# Shaping a nanobody against MLP-like protein 328

The target is MLP-like protein 328 (MLP328) from Arabidopsis thaliana: MATSGTYVTEVPLKGSAEKHYKRWRSENHLFPDAIGHHIQGVTIHDGEWDSHGAIKIWNYTCDGKPEVFKERREIDDENMAVTFRGLEGHVMEQLKVYDVIFQFIQKSPDDIICKITMIWEKQNDDMPEPSNYMKFVKSLAADMDDHVLKA

The binder is a nanobody (VHH) that starts as: AVQLQASGGGFVQPGGSLRLSCAASGFTFSDYAMGWFRQAPGKEREFVSAISWSGDDTYYADSVKGRFTISRDNSKNTVYLQMNSLRAEDTATYYCAADEYITYSTPKEYDYWGQGTQVTVSS

Here is the predicted structure of the unmutated complex.
Amino acid sequence: MATSGTYVTEVPLKGSAEKHYKRWRSENHLFPDAIGHHIQGVTIHDGEWDSHGAIKIWNYTCDGKPEVFKERREIDDENMAVTFRGLEGHVMEQLKVYDVIFQFIQKSPDDIICKITMIWEKQNDDMPEPSNYMKFVKSLAADMDDHVLKA
Amino acid sequence: AVQLQASGGGFVQPGGSLRLSCAASGFTFSDYAMGWFRQAPGKEREFVSAISWSGDDTYYADSVKGRFTISRDNSKNTVYLQMNSLRAEDTATYYCAADEYITYSTPKEYDYWGQGTQVTVSS
């Protein structure tokens, strides 16, 4: 019997929701320079950097371990939300469903919230829950904040 | 030392109401999401409700939607659970918990837990 769940967190960020959204939606090539201790590379497997349905491959370090992750993204410009749907990678050895939604919400002229929703299902009951991956993606959003400052 | 002190439980007839409180100390309350969980005898602990640190987002188990309301007062370091239209199946020990993010499918992810307060719904 498979075990599934949903994790949700909010990350307070500064500046413009549109600029933060653009970084996650369209500018993933900037991640290694900005937060290279987390993300060592991002490459396009299919589509464009800014395309709905694009497939990208991420090379990252989580808990000191280098990993690879392949995702198809869904873009929702109306809600400033991008969804990374897991296709392949180290995380997919533990999970048969791994979808991460990043939504950027303007709360005041200089304050925003990144709402992170992780939808998951284990490959089997013996697999660990993905709490380390949730902590990882929360840290990506928090650390990217300084690199998306409003000018 | 972190403390989560739940109170407000008791005996109530079906259809009645109770309001649970959970007073927090030992951490920066306004940085934490808060949750309510419950455990009936012989059953696993299950999610009831959660509220984000800002109070802007609330979440409920399907079994309590429309009957229970979670709220928080960051000035008093307290989270509340208003329980209306209580049923016999709501009988359980209710636990409050705190964590930096909300989890509503498993209790394992919450960092801090209270000792709980008993709710008994019986005619």
């Amino acid at each position: 019997m498979a075990t599934s769940g949903t994790y949700v967190t909010e990350v307070p960020l500064k500046g413009s929701a549109e600029k933060h959204y653009k970084r996650w939606r369209s500018e993933n090539h900037l991640f290694p320079d900005a937060i290279g201790h987390h993300i060592q590379g991002v490459t396009i497997h299919d589509g464009e950097w800014d395309s709905h349905g694009a497939i990208k491959i991420w090379n990252y370090t989580c808990d000191g371990k280098p990993e690879v992750f392949k995702e198809r993204r869904e873009i929702d410009d109306e809600n400033m939300a991008v969804t990374f749907r897991g296709l392949e990678g180290h995380v997919m050895e533990q999970l048969k469903v791994y979808d991460v939604i990043f939504q950027f919400i303007q709360k005041s002229p200089d304050d925003i919230i990144c709402k992170i929703t992780m939808i998951w299902e284990k490959q089997n009951d013996d697999m660990p829950e993905p709490s380390n991956y949730m902590k990882f993606v929360k840290s990506l959003a928090a650390d990217m904040d300084d690199h998306v400052l409003k000018a | 030392a972190v403390q989560l002190q739940a109170s407000g439980g008791g005996f109530v007839q079906p259809g009645g109401s109770l309001r649970l409180s959970c007073a927090a100390s030992g951490f920066t309350f306004s940085d934490y999401a808060m949750g309510w969980f419950r455990q009936a005898p012989g059953k696993e602990r299950e999610f009831v409700s959660a509220i984000s640190w800002s109070g802007d987002d609330t979440y409920y188990a399907d079994s309590v939607k429309g009957r229970f309301t979670i709220s928080r007062d960051n000035s008093k370091n307290t989270v509340y659970l208003q329980m209306n239209s209580l049923r016999a199946e709501d009988t359980a020990t209710y636990y409050c918990a705190a964590d930096e993010y909300i989890t509503y499918s498993t209790p394992k992810e919450y960092d801090y837990w209270g000792q709980g307060t008993q709710v008994t719904v019986s005619s």

The site centres on a target strand running from Ser4 to Pro12, which offers backbone hydrogen-bonding groups, the nonpolar surfaces of Tyr7 and Val8, and the acidic Glu10. Nearby on the target are Lys107, Lys115 and Trp120 in other strands, Thr3 and Glu129 in loops, and a helical stretch from Ser131 to Lys138.

All structures and binding outcomes here are computed rather than measured. Each step mutates the baseline, the best design so far, in its binding loops (CDR1, CDR2 and CDR3). Numbering is sequential along each chain and follows no antibody scheme.

## Step 1: W53Y

Is binding to the target diminished in the W53Y variant? No, it is predicted to be just as poor as before. Binder position 53 in CDR2 gets a smaller aromatic ring, but neither design can be placed reliably on the target, so there are no contacts to compare. The starting design remains the baseline.

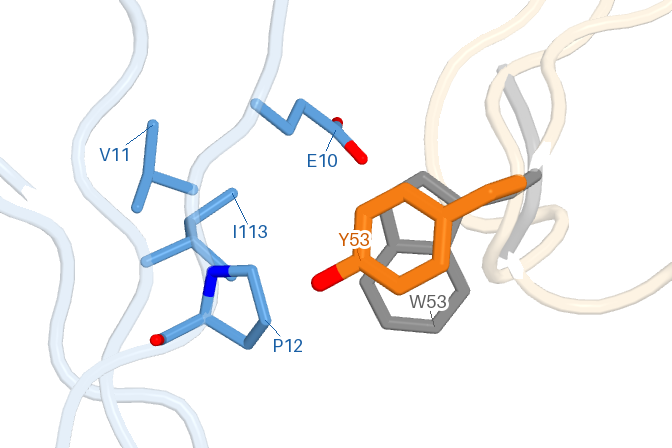
W53Y near target Glu10, Val11, Pro12 and Ile113, with the old side chain gray, the new one orange and target residues blue. In every panel, a dashed line is a polar contact in that particular model; only those that persist from model to model count as bonds in the text.

## Step 2: D57S and E109Q

Should D57S with E109Q be considered a gain-of-binding variant? No, predicted binding stays equally poor. The mutations remove a negative charge each from CDR2 and CDR3, yet the nanobody still has no well-defined position on the target. Neither is kept.

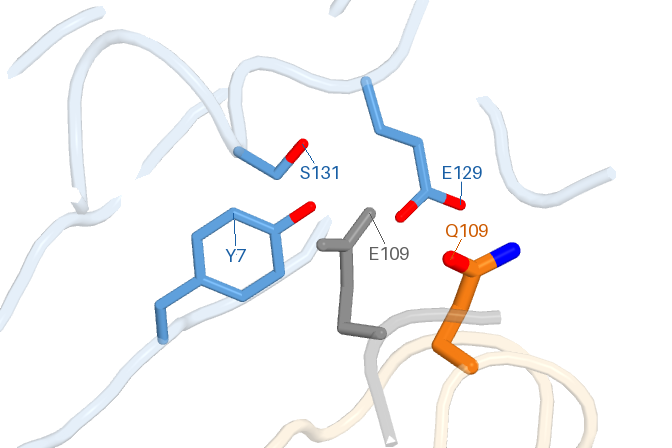
E109Q beside target Tyr7, Glu129 and Ser131.

## Step 3: D57S and T106S

Is the variant with D57S and T106S worse at binding than the baseline? No, it is predicted to be better, and both mutations carry forward. Serine replaces an acid in CDR2 and a branched side chain in CDR3. The placement is still uncertain, so contacts cannot explain the gain or assign it to either mutation.

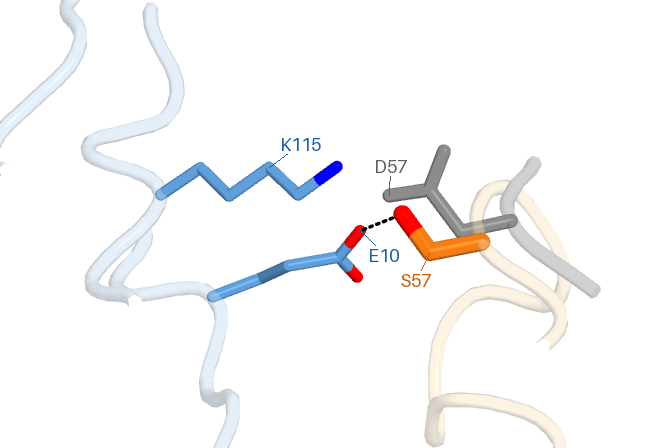
D57S beside target Glu10 and Lys115.

## Step 4: Y101L and S106T

Would Y101L and S106T strengthen the binder's grip? No, they weaken the predicted grip and are dropped. In CDR3, position 101 trades an aromatic ring for a smaller aliphatic group, while 106 regains threonine. Neither design has a trustworthy bound structure, which leaves the cause open.

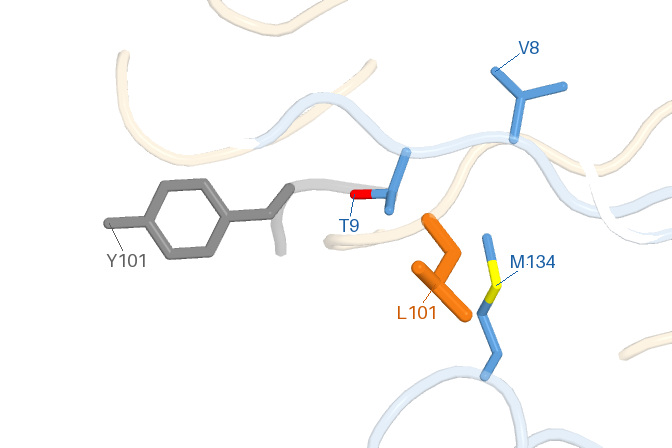
Y101L near target Val8, Thr9 and Met134, with the old binder overlaid on the new pose.

## Step 5: D31Y, Y101W and S106T

What do D31Y, Y101W and S106T do to complex formation? It is predicted to be favoured, and all three enter the baseline.

The nanobody now takes up a defined position. Its Trp101 lies against target Tyr7 and Thr9 on the strand and Ser131, Met134, Lys135 and Lys138 on the helix. Binder Thr106 grazes target Thr3, Ser4 and Trp120, while Tyr31 in CDR1 makes no lasting contact. The broad indole ring bridging strand and helix is the likeliest source of the gain, although Y101W is not tested alone.

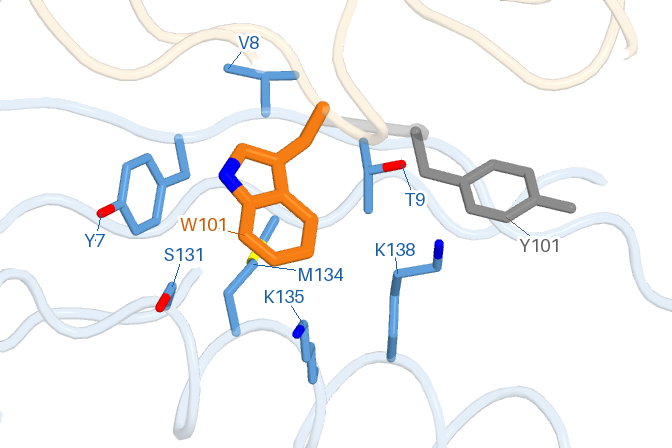
Y101W among target Tyr7, Thr9, Met134, Lys135 and Lys138, with the old binder overlaid on the new pose.

## Step 6: Y31D and S105D

Do Y31D and S105D bring about stronger binding? No, predicted binding roughly matches the baseline, which stays. Binder position 31 has no stable partner in either form. In CDR3, Ser105 only brushes target Gly5 and Thr6, whereas Aspartate rests on the former and hydrogen-bonds to the latter. The cost of drawing a charge out of water may offset that new bond.

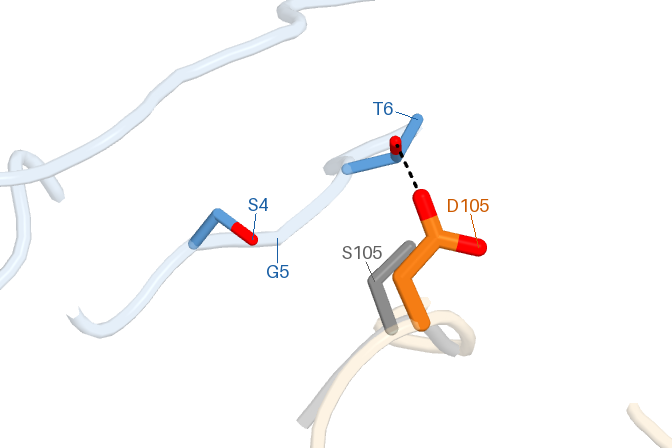
S105D beside target Ser4, Gly5 and Thr6.

## Step 7: Y31D and Y59W

Is binding diminished with Y31D and Y59W? Yes, predicted binding is diminished, and the pair is dropped. Tyr59 in CDR2 sits against target Val8 and hydrogen-bonds to target Lys115, but the variant loses its defined placement altogether. Since Y31D is tolerated in the previous step, suspicion falls on the tryptophan, which is bulkier and lacks tyrosine's hydroxyl.

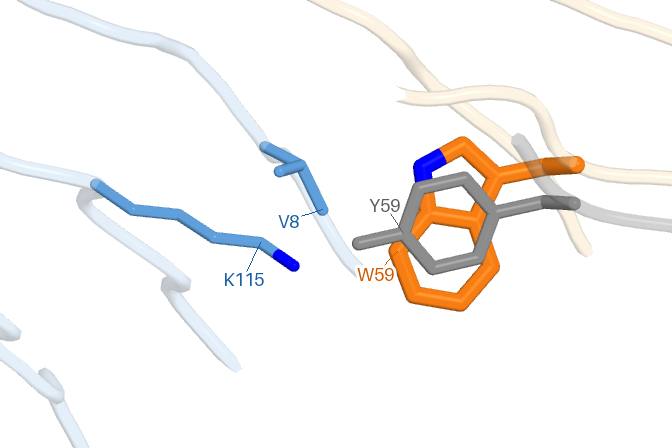
Y59W beside target Val8 and Lys115.

## Step 8: Y31D and Y104W

Do Y31D and Y104W make a gain-of-binding variant? Yes, it gains predicted binding and becomes the baseline.

Tyr104 in CDR3 lies on target Thr6 and shares a backbone hydrogen bond with it. Trp104 gives up that bond but covers both Thr6 and Val8 of the target. Meanwhile, binder Thr103 gains a hydrogen bond to the target's Thr6 backbone, and binder Ile102 loses its packing against target Val8. With binder position 31 still unengaged, this rearrangement of CDR3 is the more plausible cause.

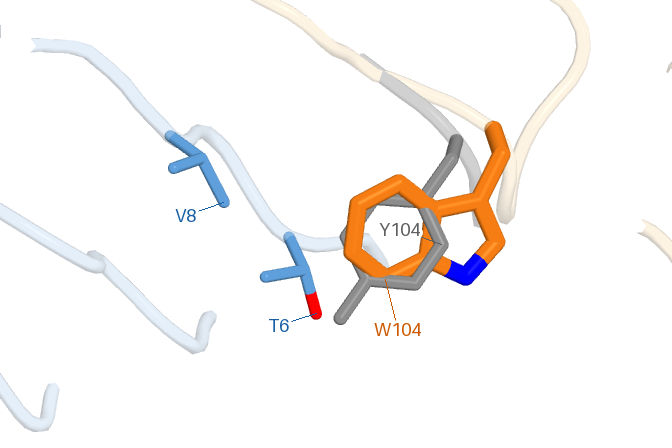
Y104W beside target Thr6 and Val8.

## Step 9: S54N and T106L

Is the variant with S54N and T106L worse at binding than the baseline? Yes, it is predicted to be far worse, and it is discarded.

In the baseline, Ser54 in CDR2 hydrogen-bonds to target Glu10, and Thr106 in CDR3 skims target Thr3, Ser4, Trp120 and Glu129. With both enlarged, no reliable complex emerges. Asparagine may spoil the bond's geometry, or leucine may crowd the start of the strand, but the two effects cannot be separated.

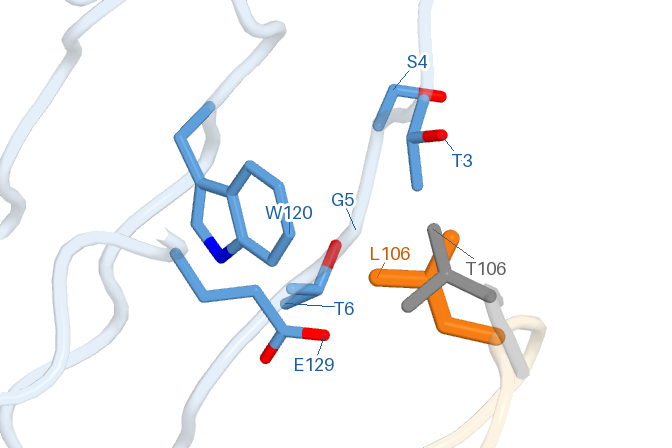
T106L near target Thr3, Ser4, Trp120 and Glu129.

## Step 10: W104Y and E109Q

Would W104Y and E109Q tighten the binder's hold? Yes, they strengthen predicted binding, and both carry forward.

Binder Tyr104 recovers its backbone bond with target Thr6 but no longer reaches target Val8, and binder Thr103 loses its bond to the strand. Binder Gln109 lightly meets target Glu129, where Glu109 has no persistent contact. A neutral amide may suit that acidic neighbour better, though neither mutation is isolated.

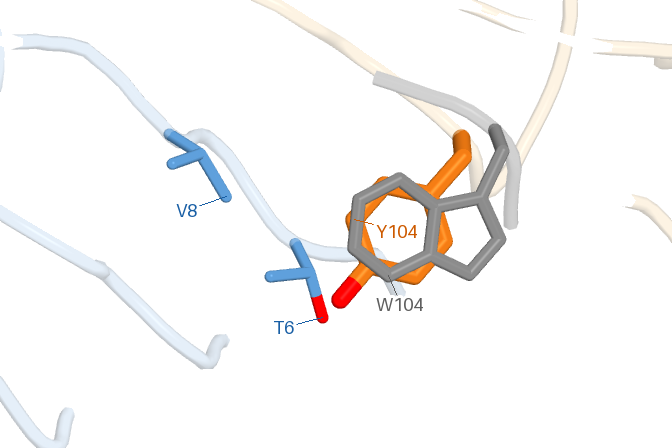
W104Y beside target Thr6 and Val8.

## Step 11: T103S and Q109E

How do T103S and Q109E affect complex formation? They are predicted to leave it about unchanged, so the baseline stands. Binder position 103 rests on target Tyr7 with or without threonine's methyl group. Binder Glu109 presses against target Glu129, bringing like charges together, and binder Ser52 gains contact with target Glu10. Added packing and repulsion may roughly cancel.

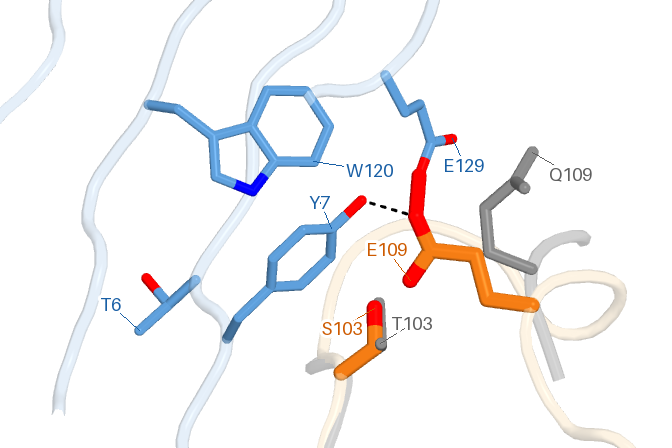
T103S and Q109E near target Thr6, Tyr7, Trp120 and Glu129.

## Step 12: S57E and Q109E

Do S57E and Q109E bring about stronger binding? No, modelled binding stays near the baseline, and neither is kept.

Binder Ser57 hydrogen-bonds to target Glu10. Glu57 instead puts a negative charge near that acid while forming a salt bridge with target Lys115, plausibly an even trade. Binder Glu109 again lies against the like-charged target Glu129, and binder Trp53 gains contact with target Ile113.

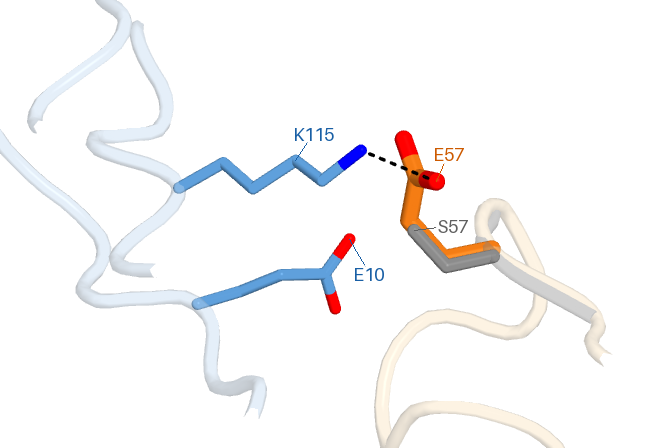
S57E beside target Glu10 and Lys115.

## Step 13: K108R and Q109E

Is binding diminished with K108R and Q109E? Yes, it is predicted to fall, and the baseline stays.

Lys108 in CDR3 scarcely reaches target Glu129, whereas Arg108 forms a salt bridge with it and lies against target Tyr7. Binder position 109 loses its light contact, and binder Asp56 is no longer close to the like charge of target Glu10. These mostly attractive changes do not explain the loss, a reminder that a new salt bridge need not improve a design.

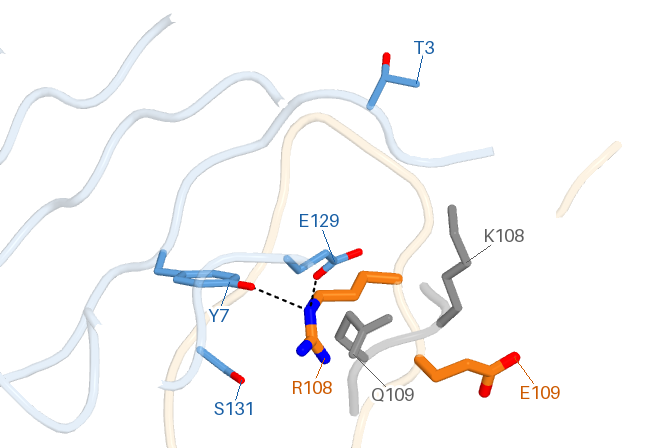
K108R and Q109E near target Thr3, Tyr7, Glu129 and Ser131.

## Step 14: T106S and Q109E

Should T106S with Q109E count as a gain-of-binding variant? No, the predicted effect is neutral, and the pair is set aside. Binder position 106 keeps a faint contact with target Thr3 and exchanges target Glu129 for Ser4. Binder position 109 also lets go of that glutamate. Only marginal contacts change, which fits the outcome.

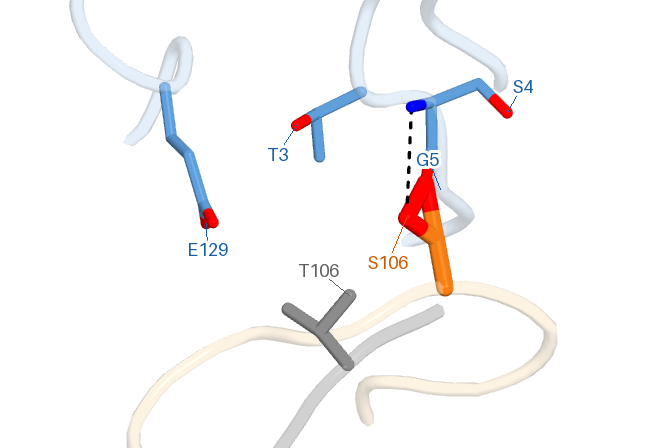
T106S near target Thr3, Ser4, Gly5 and Glu129.

## Step 15: S57T, Y104L and P107F

Is the variant with S57T, Y104L and P107F worse at binding than the baseline? No, it is predicted to be far better, and all three are kept.

Binder Thr57 preserves the hydrogen bond to target Glu10. Binder Leu104 keeps the backbone bond with target Thr6, without tyrosine's packing. In CDR3, Pro107 has no regular partner, but Phe107 lies against target Met1 and Ala2. Elsewhere, binder Tyr59 loses its bond to target Lys115. New contact with the target's N-terminus and release from proline's backbone constraint may both help, but the credit belongs to the trio.

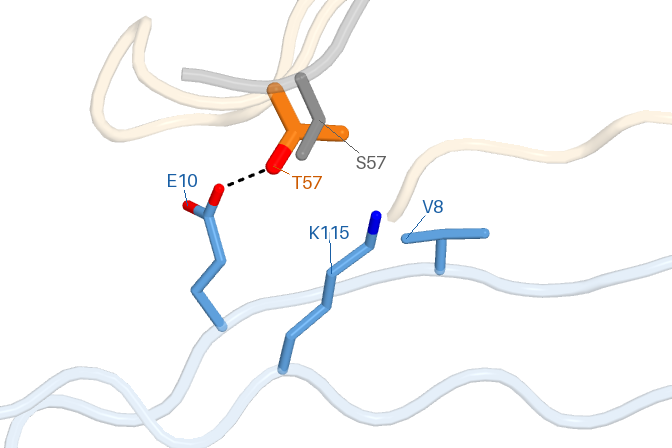
S57T beside target Val8, Glu10 and Lys115.

## Step 16: T106S

Would T106S alone strengthen the grip? No, it weakens the predicted grip, so threonine stays.

Binder Thr106 brushes target Thr3 and Ser4, while Ser106 only grazes target Ala2. The loss comes even though binder Leu104 gains packing with target Thr6, and binder Gln109 gains contact with target Trp120 and a hydrogen bond to Glu129. Threonine's branch may help position this version of the loop, although serine is tolerated in earlier combinations.

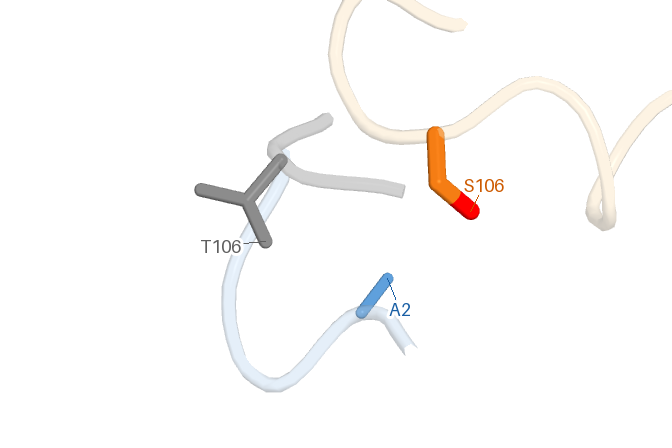
T106S near target Ala2, with the old binder overlaid on the new pose.

## Step 17: L104F

What does L104F do to complex formation? It is predicted to be disfavoured, so leucine stays. Binder Phe104 retains the backbone bond with target Thr6 and adds packing there. Hydrogen bonds also appear from binder Ser105 to target Glu129, and from binder Gln109 to target Tyr7 and Glu129. These contacts do not account for the loss, and bulk alone is a doubtful explanation because tryptophan features in an earlier gain.

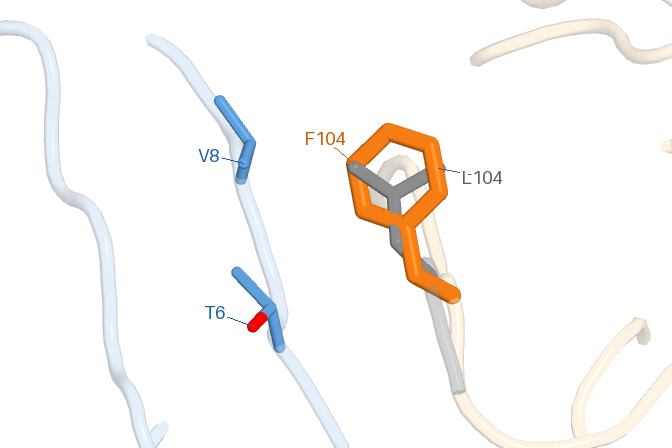
L104F beside target Thr6 and Val8.

## Step 18: F107V

Does F107V bring about stronger binding than the baseline's? Yes, stronger binding is predicted, and valine is kept. Binder Phe107 rests on target Met1 and Ala2, whereas Val107 sits against target Thr3, just before the strand. A compact, branched residue that favours an extended backbone may help CDR3 lie along that strand.

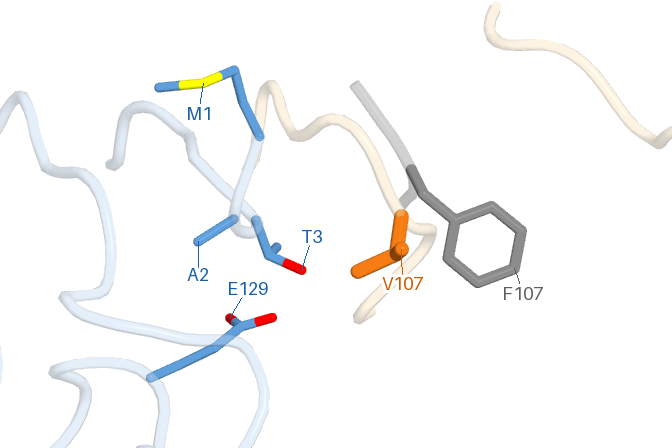
F107V near target Met1, Ala2, Thr3 and Glu129.

## The resulting design

The best design overall comes from step 18: AVQLQASGGGFVQPGGSLRLSCAASGFTFSDYAMGWFRQAPGKEREFVSAISWSGDTTYYADSVKGRFTISRDNSKNTVYLQMNSLRAEDTATYYCAADEWITLSTVKQYDYWGQGTQVTVSS

It differs from the start by D57T, Y101W, Y104L, P107V and E109Q. It is predicted to bind far better, with a confidently modelled interface.

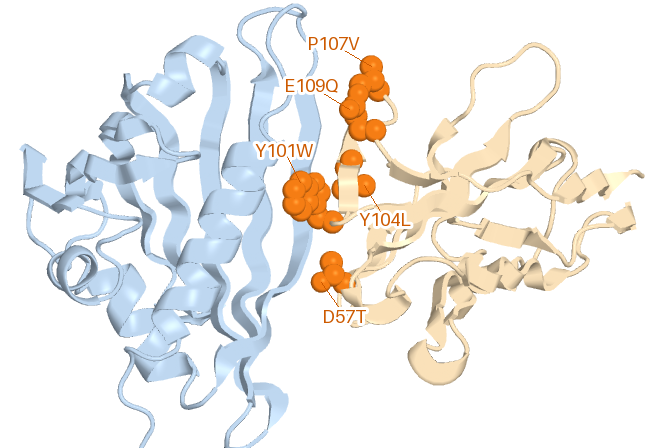
The whole final complex, with the target pale blue, the binder pale orange and side chains that differ from the start as orange spheres.

## What this target wants from a binder

The predictions favour a CDR3 that pairs with the target strand, backbone to backbone: binder Ile102 with target Val8, Leu104 with target Thr6, and Thr106 with target Ser4. Beside this pairing, they favour a large aromatic at binder position 101, where tryptophan spans target Tyr7 and the helix.

Single mutations in the later baselines favour compact, branched side chains along this loop: leucine over phenylalanine at 104, threonine over serine at 106, and valine over phenylalanine at 107. Binder Thr103 meets target Tyr7 and binder Gln109 meets target Glu129, though serine and glutamate, respectively, appear tolerated.

In CDR2, the favoured design surrounds target Glu10 with small hydroxyl donors at Ser52, Ser54 and Thr57. Binder Trp53 bonds to that glutamate's backbone and covers target Pro12. Binder Asp56 forms a salt bridge with target Lys107 despite the nearby acid, and binder Tyr59 rests on target Val8.

The predictions discourage Y59W, Y101L, K108R and especially S54N with T106L, though each is seen only in combination. They also caution against choosing by contacts alone, since several variants add bonds or packing yet lose predicted binding.